# A minibinder against a Sphingomonas DUF3060 domain-containing protein

Target sequence: MRDVRKLTLMILAPIAAGWAIPAQAQTEFSGAGETSEIHCDGGSVQVEGADNTLVIHGPCKSLSVAGASNRITIALDAQSAIRVEGADNEIRWSAPGKARPKLSVTGAGNRVSRQP

Starting binder, 72 residues: RQRKLTKEQKEKAKKAIKEKFDKEFEKLKARLKKKNGNGSSSDQEQQKIIEEMQELEEVMQRVLDRMDKKDE

A model of the two together, with the target as the first chain:
């Protein structure tokens, strides 16, 4: 009984399953000495490179930074995360109310602080 | 403005990344040399500094590898 039902349903479902709603959008930025503004629109941002200055308008679910001497200002969602891998990066974040992001910071000389 | 890096921009970014990590690495080396002159209580501090240097090198390599992956 169970085997026959599954085979029949596969014929009609593959098209919808193939183009299922994409996962949360992720904005990627790579640069060397660039200044930019980014809009998350509820998504996540990945930053790679060195000596970049970014203003990231929220709300953002997450920020991931890999690099050196990046300067980032970001507005986060109430449920958010920040991950930093690198050297001498500075992230200033804001979030609604008393919300705080989960933090993972590795490397040296990185600073992550709440924007006043 | 394009987000992908040219070969020149990629090498510039990698050089800047290496320079910033090297500065942090030199700070740890200076702490390690100072601690080597101290007594037995510094053994735990020296071990921590060595571990920090190892972690820093691993982080730098991961960051540089990501820059190379972007080129492919």
């Amino acid at each position: 009984m169970r085997d026959v039902r599954k085979l029949t349903l596969m014929i009609l479902a593959p098209i919808a399953a193939g183009w299922a709603i994409p996962a949360q959008a992720q904005t990627e930025f790579s640069g060397a000495g660039e200044t930019s503004e980014i809009h998350c629109d509820g998504g996540s941002v990945q930053v790679e490179g060195a000596d970049n200055t970014l203003v990231i308008h929220g709300p953002c679910k997450s920020l991931s930074v890999a690099g050196a001497s990046n300067r980032i200002t970001i507005a986060l969602d109430a449920q958010s995360a920040i991950r930093v891998e690198g050297a001498d990066n500075e992230i200033r974040w804001s979030a609604p109310g008393k919300a705080r992001p989960k933090l993972s910071v590795t490397g040296a000389g990185n600073r992550v602080s709440r924007q006043p | 403005r394009q987000r992908k890096l040219t070969k020149e921009q990629k090498e510039k970014a990698k050089k800047a990344i290496k320079e910033k990590f090297d500065k942090e690495f030199e700070k740890l080396k200076a702490r390690l040399k100072k601690k080597n002159g101290n007594g037995s209580s510094s053994d735990q501090e020296q071990q921590k500094i060595i571990e920090e240097m190892q972690e820093l090198e691993e982080v730098m390599q991961r960051v540089l590898d990501r820059m190379d992956k972007k080129d492919e």

The site on this Sphingomonas DUF3060 domain-containing protein is a set of short strands and adjoining loops. Much of it is glycine and alanine, in the target pairs G31–A32, G49–A50, G67–A68, G86–A87 and G107–A108. Among and around these lie the acidic residues E28, E34, E48, D51, E85 and D88. The binder meets this surface with two helices and the loops at either end of its chain.

Every structure and every effect on binding described here is computed, and none is measured. Each design is made from the best one so far, called the template, and is compared with it.

Design 1. In the E24H variant, the predicted interaction with the target is strengthened. Position 24 lies in the binder's first helix, where the original glutamate rests against target A108. Histidine keeps that contact and also reaches target D88, lying against it and forming a hydrogen bond. The likely reason for the gain is that a carboxylate makes a poor neighbour for an aspartate, whereas an imidazole ring can donate a hydrogen bond to it. E24H enters the template.

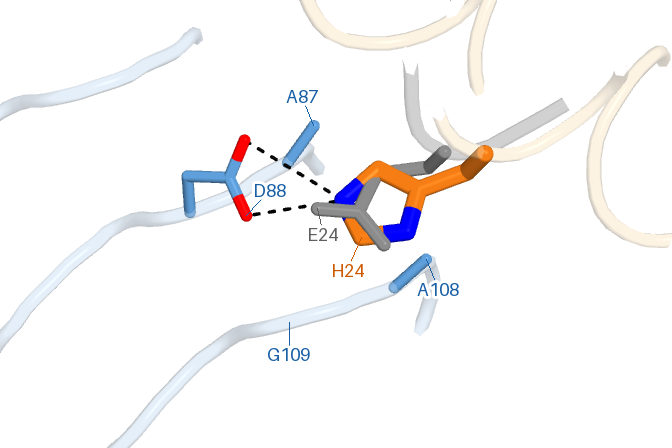
The E24H swap beside target A87, D88, A108 and G109, with the old side chain in gray, the new one in orange and the target's residues in blue. These views use one predicted model apiece and draw its polar contacts as dashes; the description keeps to bonds found in a majority of the models.

Design 2. For M67R, the verdict is a large predicted loss. Binder M67, in the second helix, lies against target G49. Arginine gives up that contact for a hydrogen bond to target S30 and a salt bridge with E48. Elsewhere, binder K20, E52 and E55 find new contacts, while I17 leaves target A68 and L56 leaves G107. The new polar bonds apparently do not repay the loss of close nonpolar contact, even on an acidic target. The template keeps M67.

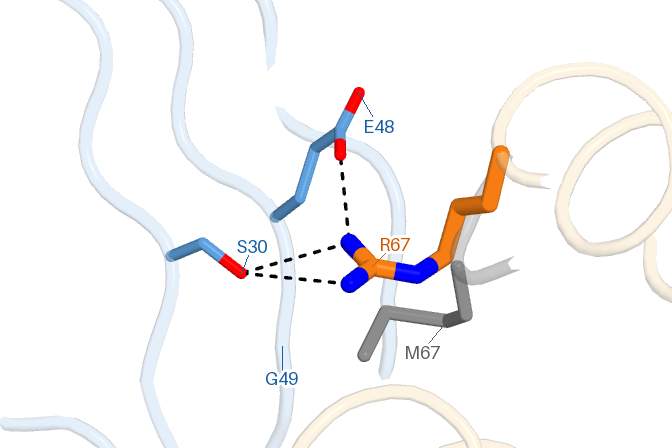
The M67R swap with target S30, E48 and G49.

Design 3. The pair I17K and V63T is called far worse in predicted binding. In the template, I17 of the first helix covers target G67 and A68, and V63 of the second touches target A66 and E85. The variant cannot be placed reliably on the target, so its contacts are unknown. Both swaps put polar groups where hydrocarbon meets small target residues, which is plausibly costly, but their effects cannot be separated. Neither is kept.

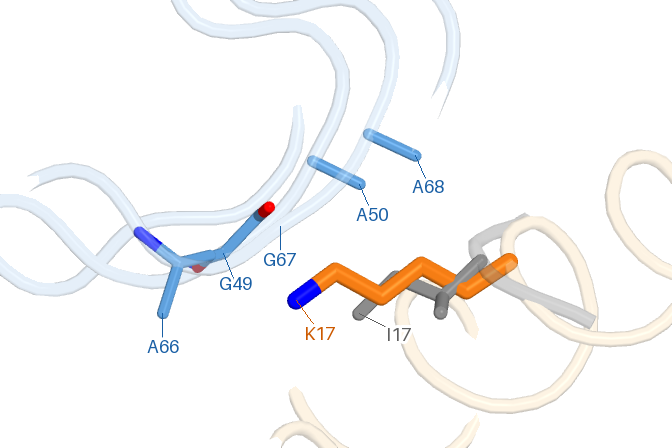
The I17K swap near target G49, A50, A66, G67 and A68, with the variant superimposed on the template's pose.

Design 4. With I17L in place, the binder is predicted to fall far short of the template. Leucine still covers target G67 and A68 and adds A50. Binder E55 gains a hydrogen bond to the backbone of target G107, while L56 loses touch with that glycine. These modest changes do not explain so large a drop. Since the two isomers differ only in where they branch, the inference is that this spot depends on the shape of isoleucine as well as its hydrophobicity. I17 stays.

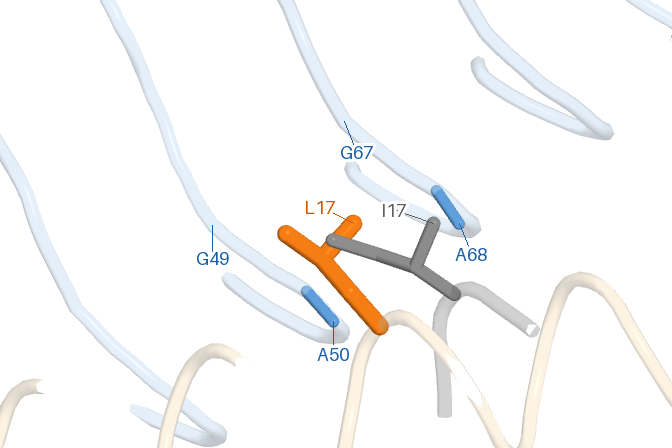
The I17L swap with target G49, A50, G67 and A68.

Design 5. In the variant carrying R3M, L5S and V59F, the modelled interaction is greatly weakened. In the template's N-terminal loop, R3 only grazes target E28, F29 and S30, while L5 lies on S30 and G31. Binder V59, in the second helix, sits against target E85, T106 and G107. No dependable arrangement of the complex emerges after the swaps. Serine may leave the first patch uncovered, or phenylalanine may crowd the second, but no single swap can be blamed. The template is unchanged.

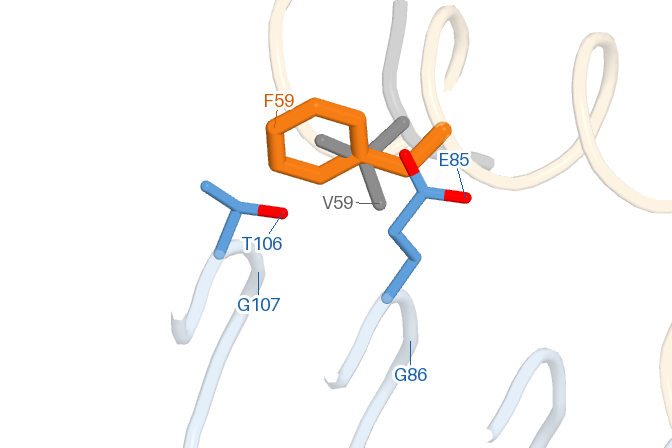
The V59F swap with target E85, G86, T106 and G107.

Design 6. I17F with F21E brings a heavy predicted loss. These binder positions are one turn apart in the first helix, with I17 over target G67 and A68, and F21 over G86 and A87. Where the variant would sit is uncertain. Glycine and alanine leave the backbone exposed, offering a ring a flat surface but giving a carboxylate no countercharge. F21E may therefore be unfavorable, though the extra bulk at 17 could matter as much. Both swaps are dropped.

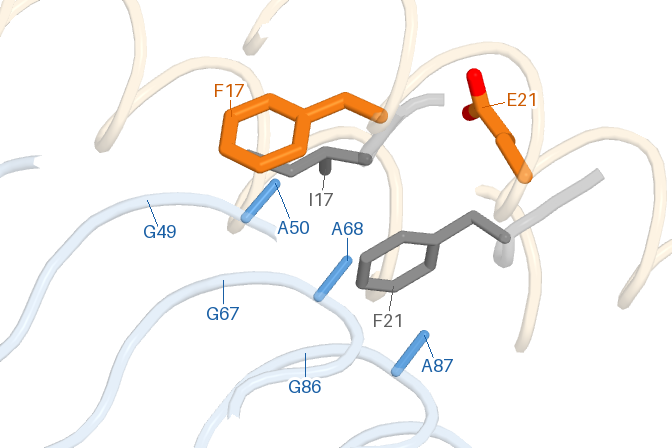
The I17F and F21E swaps with target G49, A50, G67, A68, G86 and A87.

Design 7. For R3F with K12W, the call is no real difference in predicted binding. Phenylalanine turns the glancing contact of binder R3 into direct contact with target F29. In the first helix, tryptophan keeps the contact of K12 with target A32 and spreads onto G33, A50 and D51. This end of the interface seems to have room for aromatic rings, but the added contact brings no net benefit. The template stays as it is.

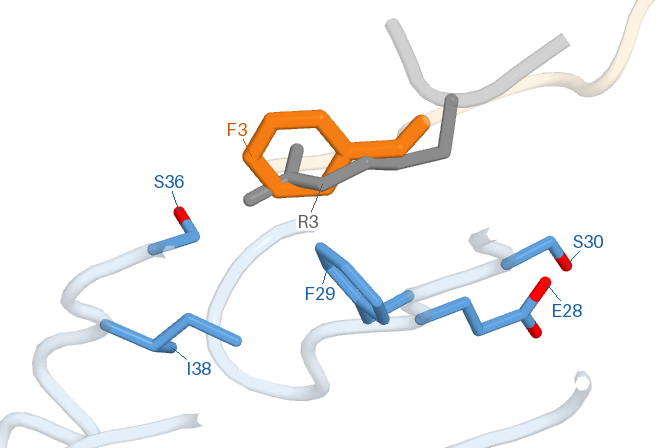
The R3F swap with target E28, F29, S30, S36 and I38.

Design 8. With L5M and V63I in place, the binder is predicted to outperform the template. Methionine covers target S30 and G31, as leucine does. Isoleucine retains the contacts of binder V63 with target A66 and E85 and extends to G67. The backbone of binder R3 also forms new hydrogen bonds with target E28 and S30. An extra carbon at 63 may fill space over the glycine, and a flexible methionine may let the loop settle closer, but the credit belongs to the pair. Both are carried forward.

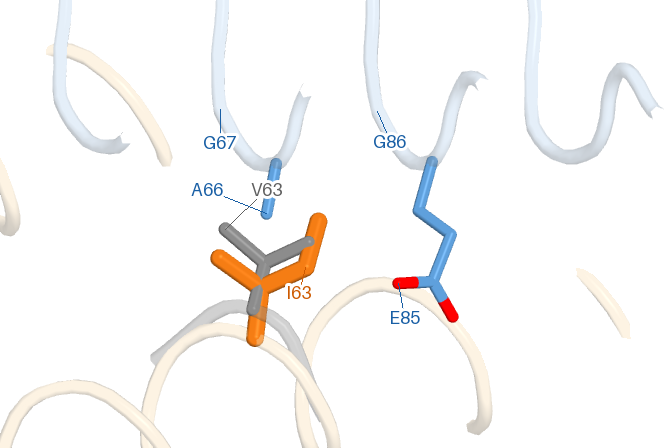
The V63I swap with target A66, G67, E85 and G86.

Design 9. In the S40D variant, the computed interaction is preserved. Position 40 lies in the loop joining the binder's helices, and neither serine nor aspartate makes lasting contact with the target. Binder R3 loses its contact with target F29, at no evident cost. The added charge is probably too far from the interface to matter. The swap is not adopted.

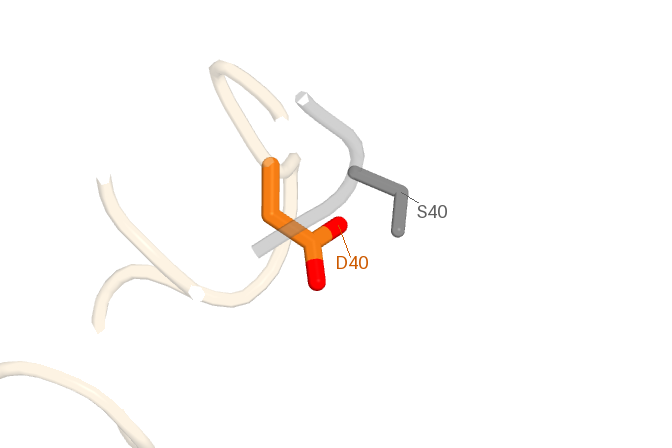
The S40D swap, with no target residue near enough to be drawn.

Design 10. The verdict on Q2T, Q9I and I17W together is a large predicted loss. In the template, binder Q2 just brushes target E28, Q9 in the first helix hydrogen-bonds to E34, and I17 covers G67 and A68. The variant has no well-defined position on the target. Isoleucine at 9 cannot make the side-chain hydrogen bond, and tryptophan is much larger than the residue it replaces. The result fits a strict shape requirement at 17 without isolating it. None of the swaps is kept.

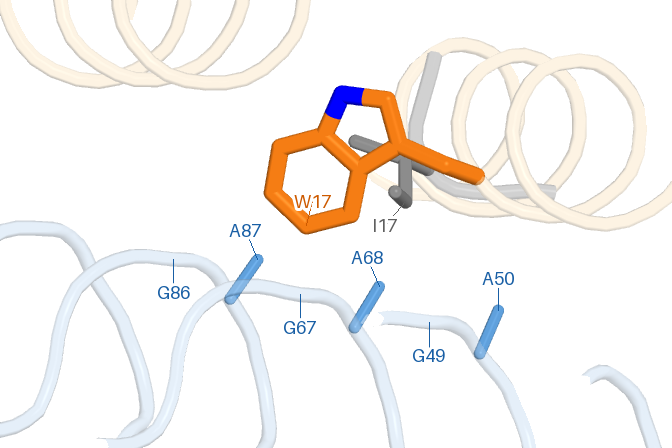
The I17W swap with target G49, A50, G67, A68, G86 and A87.

Design 11. I17Y with F21M is called much worse in predicted binding. Tyrosine still lies over target G67 and A68, and methionine over G86 and A87. Binder A13 gains contact with target S30 and G31, and K20 forms a salt bridge with D51. Binder R3, however, loses its contact with target F29 and backbone hydrogen bonds to E28 and S30. The new side chains may seat the helix differently and so disturb the N-terminal loop. The template retains I17 and F21.

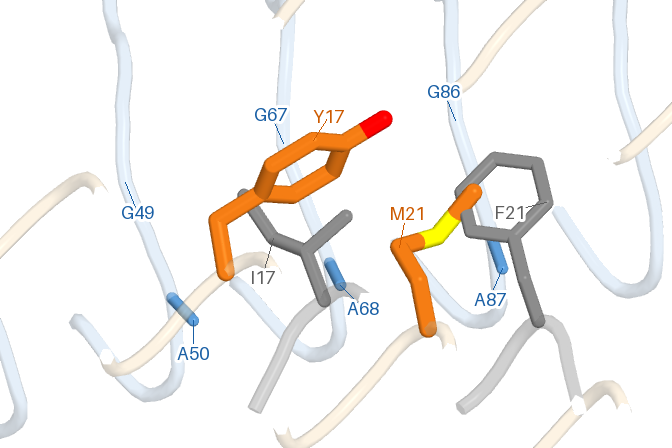
The I17Y and F21M swaps with target G49, A50, G67, A68, G86 and A87.

Design 12. With R3Y, H24Y and L56F in place, the binder is expected to underperform the template. Tyrosine at 3 keeps backbone pairing with target E28 and S30 and contact with F29, but lacks the arginine's salt bridge with E34 and hydrogen bond to S36. Tyrosine at 24 preserves the histidine's contacts, including the hydrogen bond to target D88, and adds G109. In the second helix, phenylalanine covers target G107 and A108, as L56 does. The lost polar bonds are a possible cause, though an aromatic residue at 3 is tolerated in design 7, and added bulk at 24 or 56 may contribute. All three swaps are set aside.

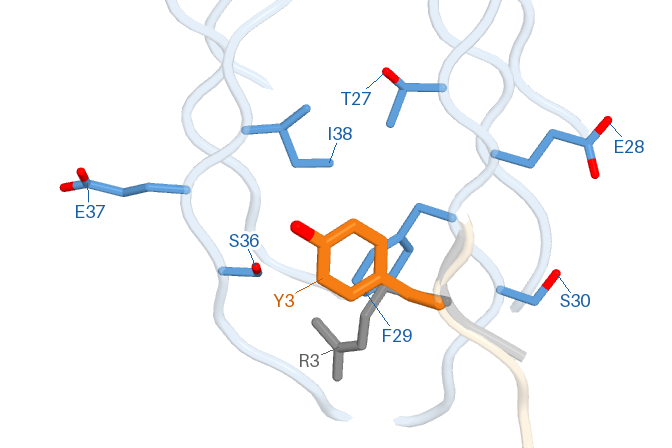
The R3Y swap with target T27, E28, F29, S30, S36, E37 and I38.

Design 13. In the variant with R3Q and Q9N, the predicted interaction is weakened. Glutamine at 3 holds none of the arginine's contacts steadily. The shorter asparagine at 9 loses the hydrogen bond to target E34 and only skims S30. The binder shifts: I17 gains target G49 and K20 gains a salt bridge with D51, while M5, K12 and A13 leave G31, A32 and G49, respectively. Both swaps remove a link to target E34, which may together loosen this end of the binder. Neither is retained.

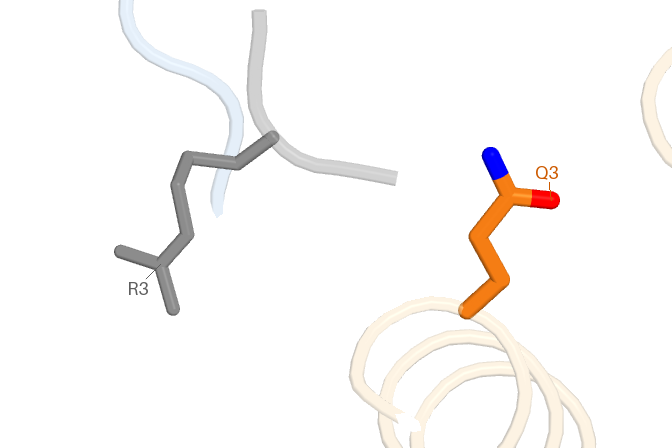
The R3Q swap, with the template superimposed on the variant's pose and no target residue near enough to be drawn.

Design 14. For R1N, K4H and A16I, the verdict is a predicted gain. Asparagine at the binder's N terminus gives up the backbone hydrogen bond of R1 with target E28, and histidine at 4, like lysine, scarcely reaches S30. In the first helix, A16 is only just within reach of target A50, D51 and A68, whereas isoleucine rests directly on A50. Binder R3 loses its backbone pairing with target E28, and K20 its hydrogen bond to S69. The new nonpolar contact is the most visible candidate for the gain, but it is not tested alone. All three swaps enter the template.

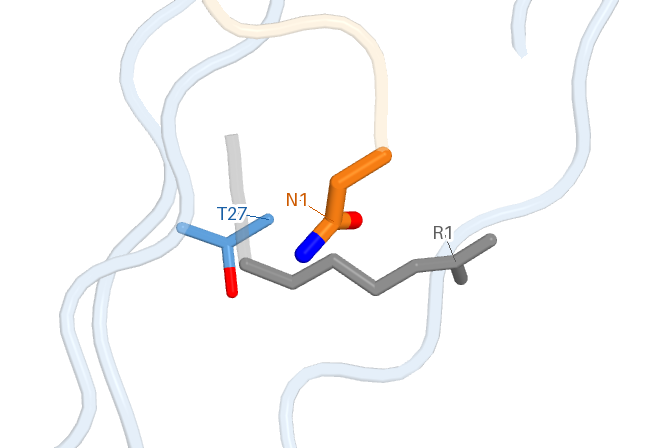
The R1N swap near target T27, with the template superimposed on the variant's pose.

Design 15. For Q2N with R3N, the call is essentially unchanged predicted binding. Binder Q2 has only slight contact with target E28 and F29, while asparagine there pairs its backbone with that of S30. Asparagine at 3 keeps a backbone hydrogen bond to target S30 and also touches E28. In this template the loop appears to hold mainly through its backbone, which would explain why arginine is dispensable here. The swaps are not adopted.

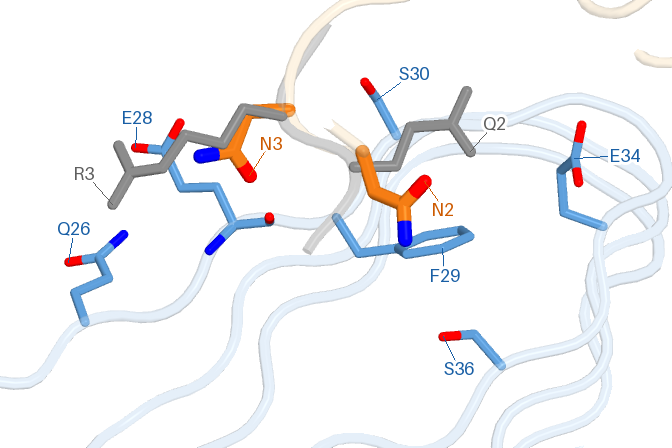
The Q2N and R3N swaps with target Q26, E28, F29, S30, E34 and S36.

Design 16. With Q2N and K27E in place, the binder is predicted to match the template. N2 again forms a backbone hydrogen bond with target S30. Binder position 27, in the first helix, has no persistent target contact as either lysine or glutamate, which probably explains why the charge reversal is tolerated. Binder L56 gains contact with target A108, and V59 with T106, without a net advantage. The template stands.

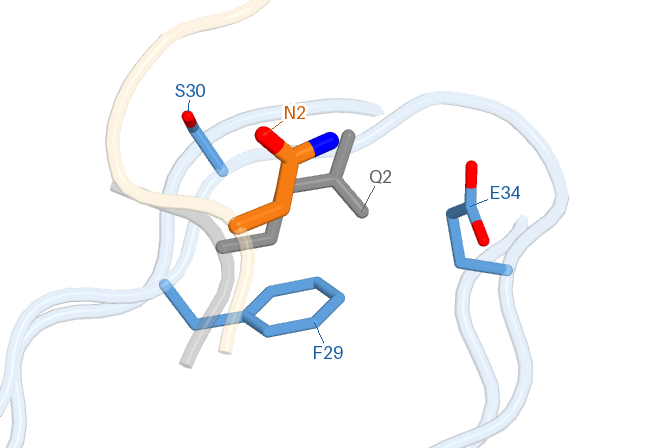
The Q2N swap with target F29, S30 and E34.

The best overall is design 14, which carries R1N, K4H, L5M, A16I, E24H and V63I. It is predicted to bind far better than the starting design, and its interface is modelled with confidence.

Final sequence: NQRHMTKEQKEKAKKIIKEKFDKHFEKLKARLKKKNGNGSSSDQEQQKIIEEMQELEEVMQRILDRMDKKDE

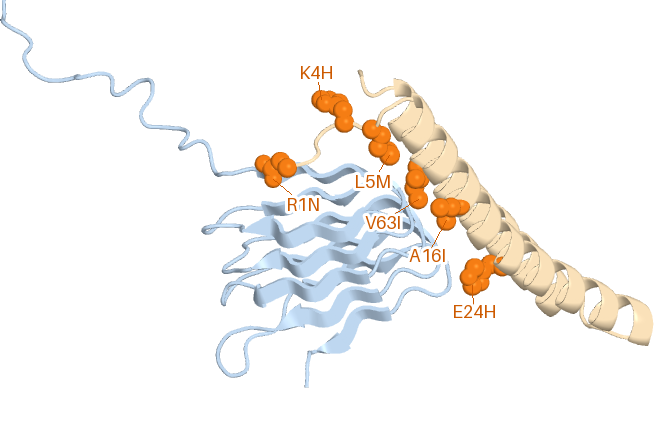
The whole final complex, with the target in pale blue, the binder in pale orange and the side chains that differ from the start as orange spheres.

The predictions favor a binder that covers the target's glycine and alanine patches with closely fitting nonpolar side chains. The clearest preference is for isoleucine at binder position 17, over target G67 and A68. Every design that replaces it fares far worse, although only leucine is tested alone. Beside it, the best design has F21 over target G86 and A87, I16 on A50, I63 across A66, G67 and E85, M5 on S30 and G31, and L56 on G107. Support for these comes from contacts and combined swaps, so their individual worth is less certain. At binder position 67, methionine is strongly favored over arginine.

Around this core, the predictions favor donors and positive charges matched to the target's acids. Histidine at 24, facing target D88, is the one gain traced to a single swap. In the final model, binder K23 also pairs with target D88, R62 and R66 with E85, and K70 with E48, while Q9 hydrogen-bonds to E34 and the backbone at position 3 bonds to S30. The changes to avoid are reshaping position 17, trading nonpolar cover for polar or charged groups, and removing the links to target E34 from positions 3 and 9 together. Extra aromatic bulk brings no predicted gain in the combinations tried, and added negative charge at binder positions 27 and 40, away from the target, appears to make little difference.